# Designing a minibinder against a Streptomyces cupin

Our target was a cupin domain-containing protein from Streptomyces, possibly just one domain of it: MLLAGFLGVIAAVPSAPASPSGSTGVTSTVLAHGVSEKRLKLKAKGTADVIVRTITIDPGGSTGWHYHEGQLLIVVTAGTLTRTFEDCSVEITPAGSAFVEAAGVEHRHIGRNLGTEPVVLHATYVLPKGSPLAVDTEAPSCAGE

We began with this 63-residue minibinder: QPPPDPNFDPAEYRELNRQMNALDRRAAERGGFTPEELALMRSLIDQAREVAALSGGRYAFAA

Structure prediction before any mutation:
Amino acid sequence: MLLAGFLGVIAAVPSAPASPSGSTGVTSTVLAHGVSEKRLKLKAKGTADVIVRTITIDPGGSTGWHYHEGQLLIVVTAGTLTRTFEDCSVEITPAGSAFVEAAGVEHRHIGRNLGTEPVVLHATYVLPKGSPLAVDTEAPSCAGE
Amino acid sequence: QPPPDPNFDPAEYRELNRQMNALDRRAAERGGFTPEELALMRSLIDQAREVAALSGGRYAFAA
Repeated sequence: MLLAGFLGVIAAVPSAPASPSGSTGVTSTVLAHGVSEKRLKLKAKGTADVIVRTITIDPGGSTGWHYHEGQLLIVVTAGTLTRTFEDCSVEITPAGSAFVEAAGVEHRHIGRNLGTEPVVLHATYVLPKGSPLAVDTEAPSCAGE
Repeated sequence: QPPPDPNFDPAEYRELNRQMNALDRRAAERGGFTPEELALMRSLIDQAREVAALSGGRYAFAA
């Protein structure tokens, strides 16, 4: 007698639904999660381009010196990001962190992956309409010549 | 802000950053740092941290 089977399908334990009450026909996925060390201030004046990107910086990779014409909200989801700023201050930011990058040439910076694993960023850009994603620059005077 | 430590040398901090920028430019030409350049850059960052710690907050260095 028996069995059976069948089948044998080991049902995967379902992922918990995001919304157990009141919601129907909705699926969702968290794309990135981070915690800020500092108060976040993010503003746009007038109409804006809002762009969400994932950015991967391989070990030994670098963004080069640049600035943005609007603010970015960034979540580091993997690796450790090392940034040097206009005044040559440095921030070393691990995965699980979130921060805002300020706009303008006086806030130019360079991002580096000095680790052995990829750095992954989930970046939300809030830019004046029609702006480029970044504007390349020279290094600041504190790092020049 | 507190005054810098008497041993703070802003010229040393500038030179460390100049060397980091020179490495960045070489890496850009090649598409990334070599293992030797990564090791040097990590050393420059560590030295910069030590010098910045003497600056009385003139240069922030947060990890």

The site combined target strands, carrying C88, V90, I92 and R112, with loops around G60, L114 and S141 to E145. The binder met it with two helices and a C-terminal loop. Every structure and binding outcome here came from a model, and none was measured. Each mutant was made from the best design so far, the parent sequence, and compared with it.

## The edges of the site

In the mutant with R to D at position 14 and A to F at position 60, predicted recognition of the target was far poorer, and no reliable complex emerged. R14, in helix 1, had hydrogen-bonded to the backbone of target S141 and G144, while A60, in the C-terminal loop, had paired with the backbone of target V90. Either substitution could have been responsible.

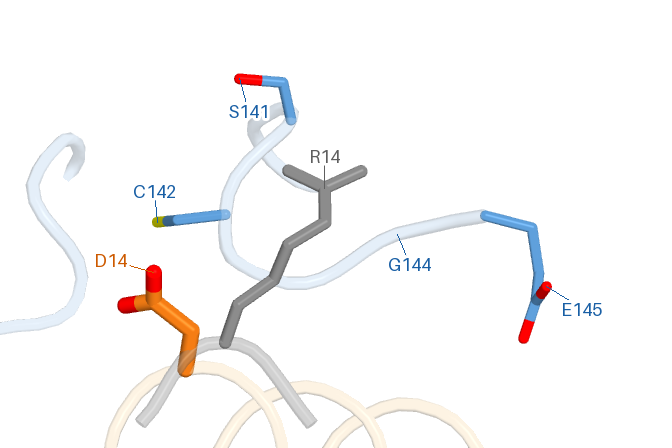
R to D at position 14 near target S141, C142, G144 and E145, with the old side chain gray, the new one orange and target residues blue. Only one of the repeated predictions is pictured each time, with dashes for its possible hydrogen bonds; a bond that most other predictions lack is treated as absent in the text.

## Helix 2 and the nonpolar patch

I to F at position 45 with A to I at position 63 was predicted to enhance affinity. I45, in helix 2, had only grazed the target, whereas F45 rested against target T82, V90, I92 and L114. The terminal I63 made only glancing contact. The ring probably filled this largely nonpolar patch better, though the substitutions were not tested separately. Both were carried forward.

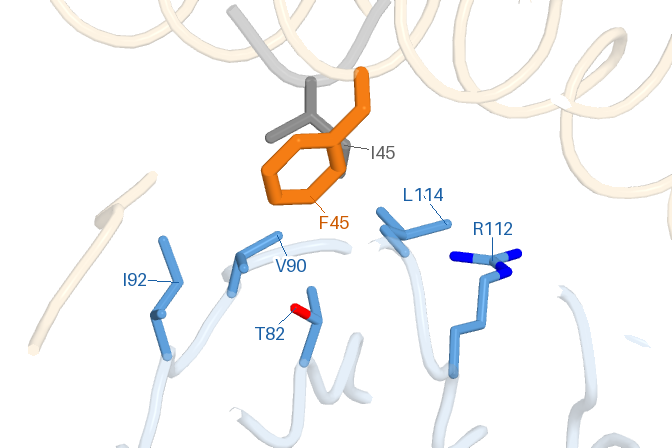
I to F at position 45, with target T82, V90, I92, R112 and L114.

R to L at position 42 made the binder bind far worse in the model. From helix 2, arginine had hydrogen-bonded to the backbone of target L114 and G115. Leucine lay against L114 but had no side-chain donor, which suggests that those bonds mattered. We kept the parent sequence.

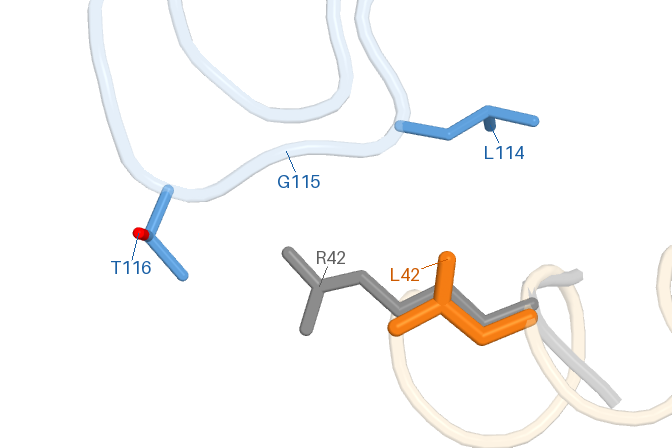
R to L at position 42, with target L114, G115 and T116.

With F to H at position 45, computed affinity slipped. Histidine still reached target T82 and L114 but lost V90 and I92. A smaller, more polar ring was presumably a poorer match for those hydrocarbon side chains, and F45 stayed.

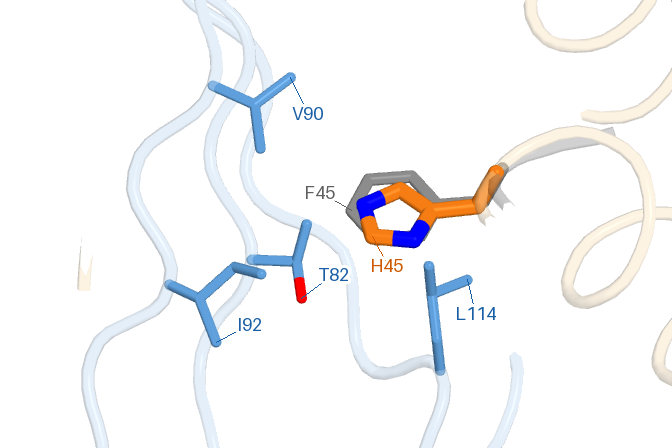
F to H at position 45, with target T82, V90, I92 and L114.

## Helix 1 and the surface around C88

In the mutant with Y to M at position 13, modelled recognition was much poorer. Tyrosine had leaned on target C88 and hydrogen-bonded to its backbone. Methionine, lacking both ring and hydroxyl, made no lasting contact, and the binder's R14 also lost its bond to target S141. Y13 may have steadied this end of the helix.

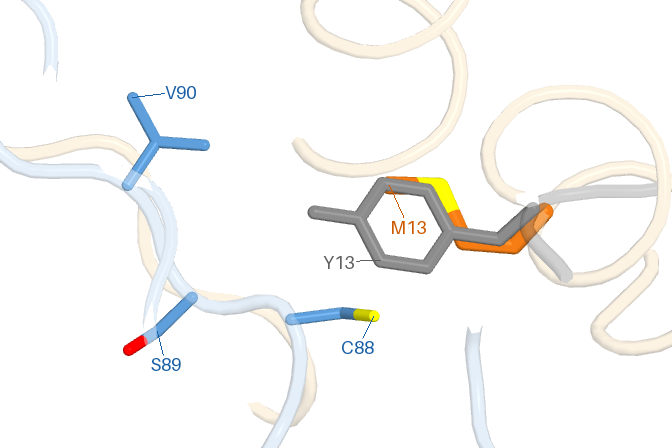
Y to M at position 13, with target C88, S89 and V90.

R to D at position 14 with N to D at position 17 was predicted to reduce affinity sharply, leaving no dependable pose. R14 had engaged target S141 and C142, and N17 had sat against C88 and A143. Aspartate cannot donate arginine's hydrogen bond, and added negative charge near target E145 may have hurt too.

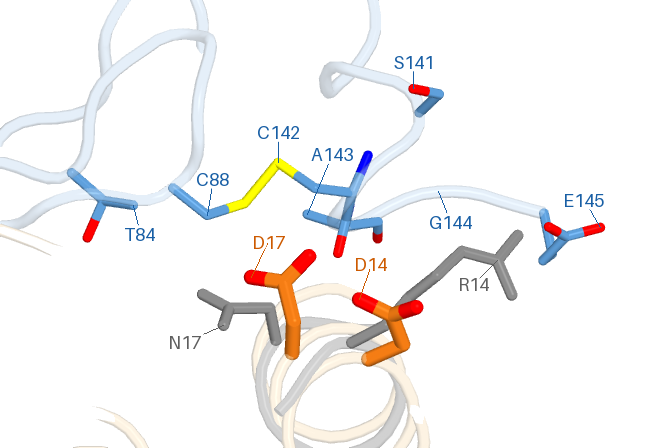
R to D at position 14 and N to D at position 17, overlaid on the parent's pose near target C88 and S141 to E145.

## Where both helices meet the target

R to G at position 14 with F to E at position 45 made predicted binding far worse, and the model could not place the binder with confidence. Glycine removed the side chain that had reached target S141, while glutamate put a charge where the ring had covered V90 and I92. Either could explain the loss.

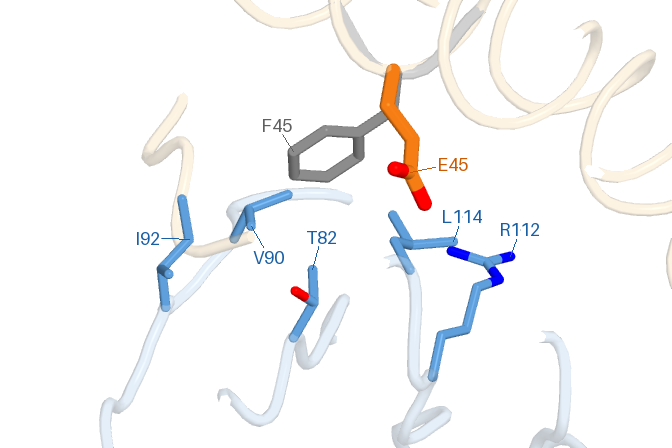
F to E at position 45, overlaid on the parent's pose with target T82, V90, I92, R112 and L114.

With N to M at position 17 and L to Y at position 38, predicted affinity climbed. M17 kept asparagine's partners, target C88 and A143. In helix 2, L38 had rested on target G60 alone; Y38 spread across P59, G60 and L114 and hydrogen-bonded to the backbone of G60 and N113 to G115. A ring tipped with a hydroxyl plausibly suited this exposed backbone, though M17 may also have contributed. This mutant became the parent sequence.

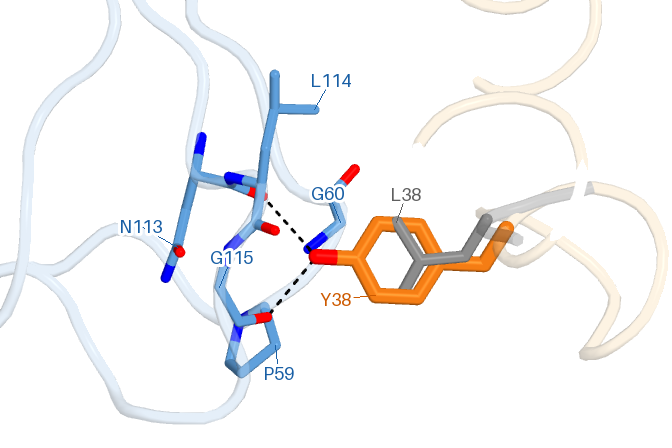
L to Y at position 38, with target P59, G60, N113, L114 and G115.

In the mutant with R to S at position 42 and F to Y at position 45, computed recognition was far poorer, with no trustworthy complex. Serine was probably too short to replace arginine's bond to the backbone of target L114, and tyrosine brought a hydroxyl to the nonpolar patch. We could not separate the effects.

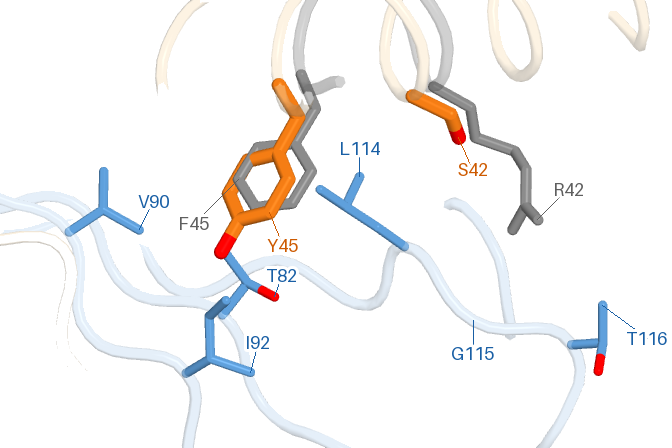
R to S at position 42 and F to Y at position 45, with target T82, V90, I92 and L114 to T116.

Y to R at position 38 with F to R at position 61 was predicted to reduce affinity greatly. R38 still touched target P59 and G60 but lost tyrosine's hydrogen bonds. F61 had lain on target V90 and I92; R61 instead formed a salt bridge with D87 and bonded to S89 and the V90 backbone. Binder A60 and A62 lost their backbone pairing with that strand. The new polar contacts apparently fell short of replacing what was lost.

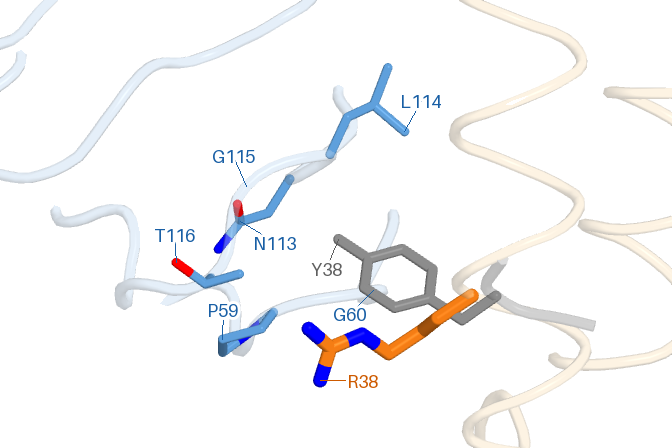
Y to R at position 38, with target P59, G60 and N113 to T116.

## Around target R112 and E138

D to A at position 24 with F to K at position 45 made the binder bind far worse by prediction, and no convincing pose remained. Alanine could not keep the salt bridge from helix 1 to target R112, and lysine put a positive charge on the nonpolar patch. Both were plausible causes.

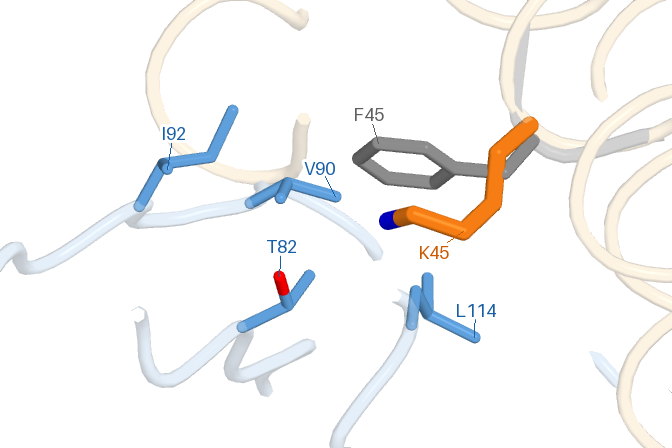
F to K at position 45, overlaid on the parent's pose with target T82, V90, I92 and L114.

With M to D at position 20, modelled affinity fell steeply, and the pose became uncertain. M20, in helix 1, had only brushed target R112, so the contacts did not explain this. Perhaps a carboxylate was costly to bury there, even near an arginine.

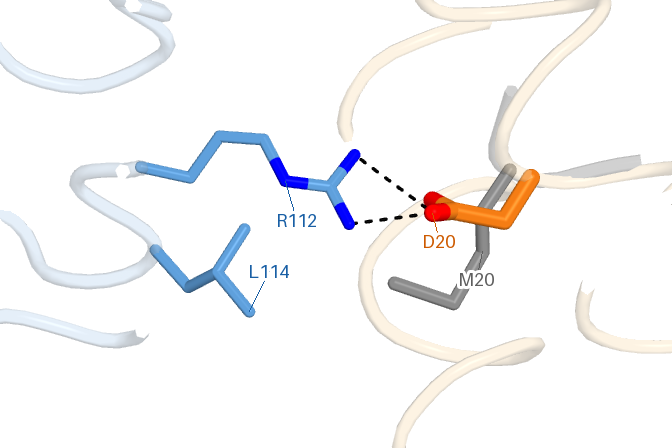
M to D at position 20, with target R112 and L114.

In the mutant with R to K at position 25, predicted recognition was about equal to that of the parent sequence. Both side chains were positive and only skimmed target E138, consistent with a peripheral position on helix 1. We retained arginine.

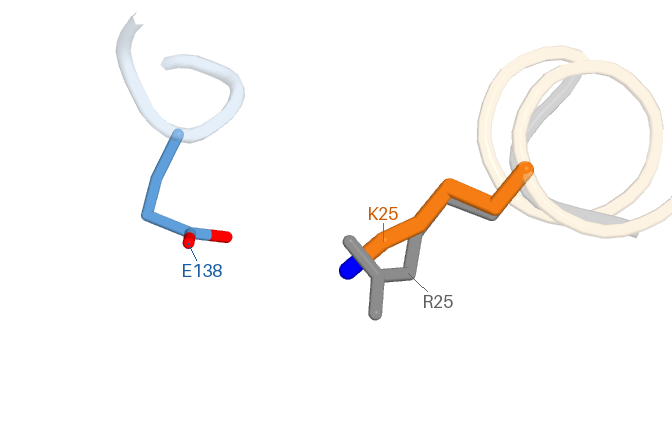
R to K at position 25, with target E138.

## The inner face of the helices

M to L at position 17 with M to F at position 20 was predicted to cut affinity heavily, with no reliable placement of the binder. M17 had fitted against target C88 and A143, and M20 had sat near R112. Both replacements were nonpolar, so branching or bulk may have been the difficulty, at either position.

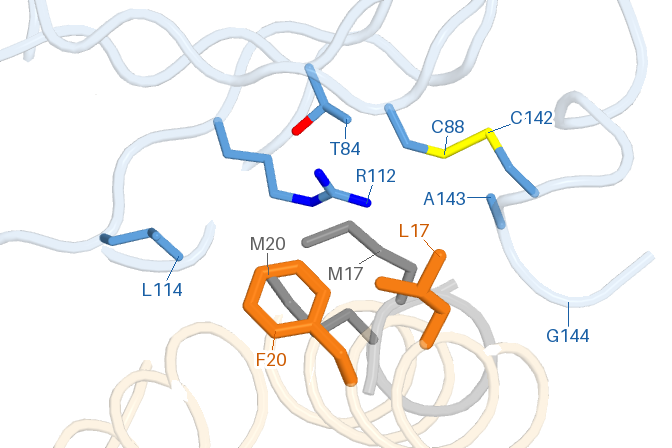
M to L at position 17 and M to F at position 20, with target C88, R112, L114 and C142 to G144.

M to N at position 17 with F to S at position 45 made computed binding far worse. N17, the starting residue, still met target C88 and A143. Serine gave up the ring's contacts with T82, V90 and I92 and scarcely reached L114, making it the likelier cause.

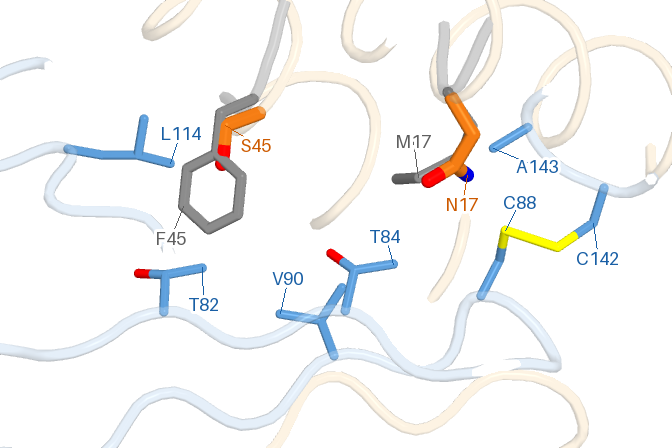
M to N at position 17 and F to S at position 45, with target T82, C88, V90, L114 and A143.

With Y to L at position 13 and F to Q at position 45, predicted affinity dropped a long way, and the model found no credible complex. Leucine could not hydrogen-bond to target C88, and glutamine offered a polar amide to V90 and I92. Other replacements at each position had already hurt on their own, so both probably contributed.

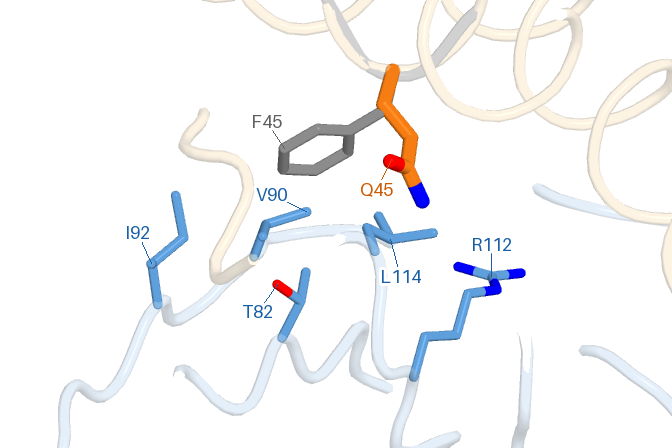
F to Q at position 45, overlaid on the parent's pose with target T82, V90, I92, R112 and L114.

## The binder loop along the V90 strand

In the mutant with A to G at position 60, modelled recognition improved. Binder A60 had paired with the backbone of target V90, which the glycine hardly touched. The pairing shifted: binder A62 released V90 and I92, Y59 and F61 formed backbone hydrogen bonds with V90, and Y59 moved from target C88 to S89. Glycine's flexibility may have let the loop settle into a better register. We kept this substitution.

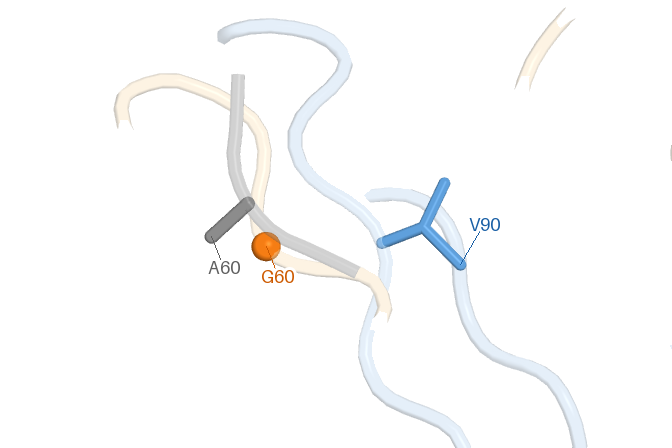
A to G at binder position 60, with target V90.

## What the target asks of a binder

That mutant was the best overall, with a confidently modelled interface and far better predicted binding than the starting design. It carried M17, Y38, F45, G60 and I63: QPPPDPNFDPAEYRELMRQMNALDRRAAERGGFTPEEYALMRSLFDQAREVAALSGGRYGFAI

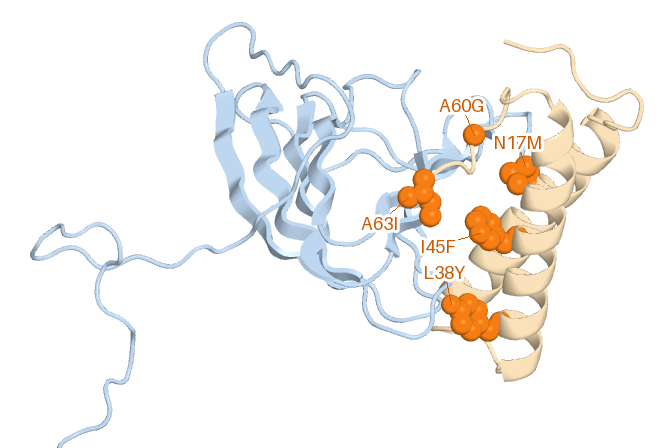
The final complex, with the target pale blue, the binder pale orange and side chains that differ from the start as orange spheres.

The predictions favored a large nonpolar ring at binder position 45, covering target T82, V90, I92 and L114. Where the target offered backbone, they favored side chains that could reach it and hydrogen-bond: Y13 at target C88, R14 at S141, and Y38 between the G60 and L114 loops. R42 was also worth keeping, although its bond to L114 was not evident in the final model.

Along helix 1, the favored design had methionines at positions 17 and 20 and D24 opposite target R112, while position 25 accepted either arginine or lysine. In the binder's loop, glycine at position 60 was preferred, with Y59 and F61 pairing with the target's V90 strand. Support for positions 14, 17, 24, 38 and 61 was less direct, since they changed only alongside other substitutions.

The predictions argued against polar or charged residues at position 45, aspartate at position 20, and trading Y13 or R42 for purely nonpolar side chains.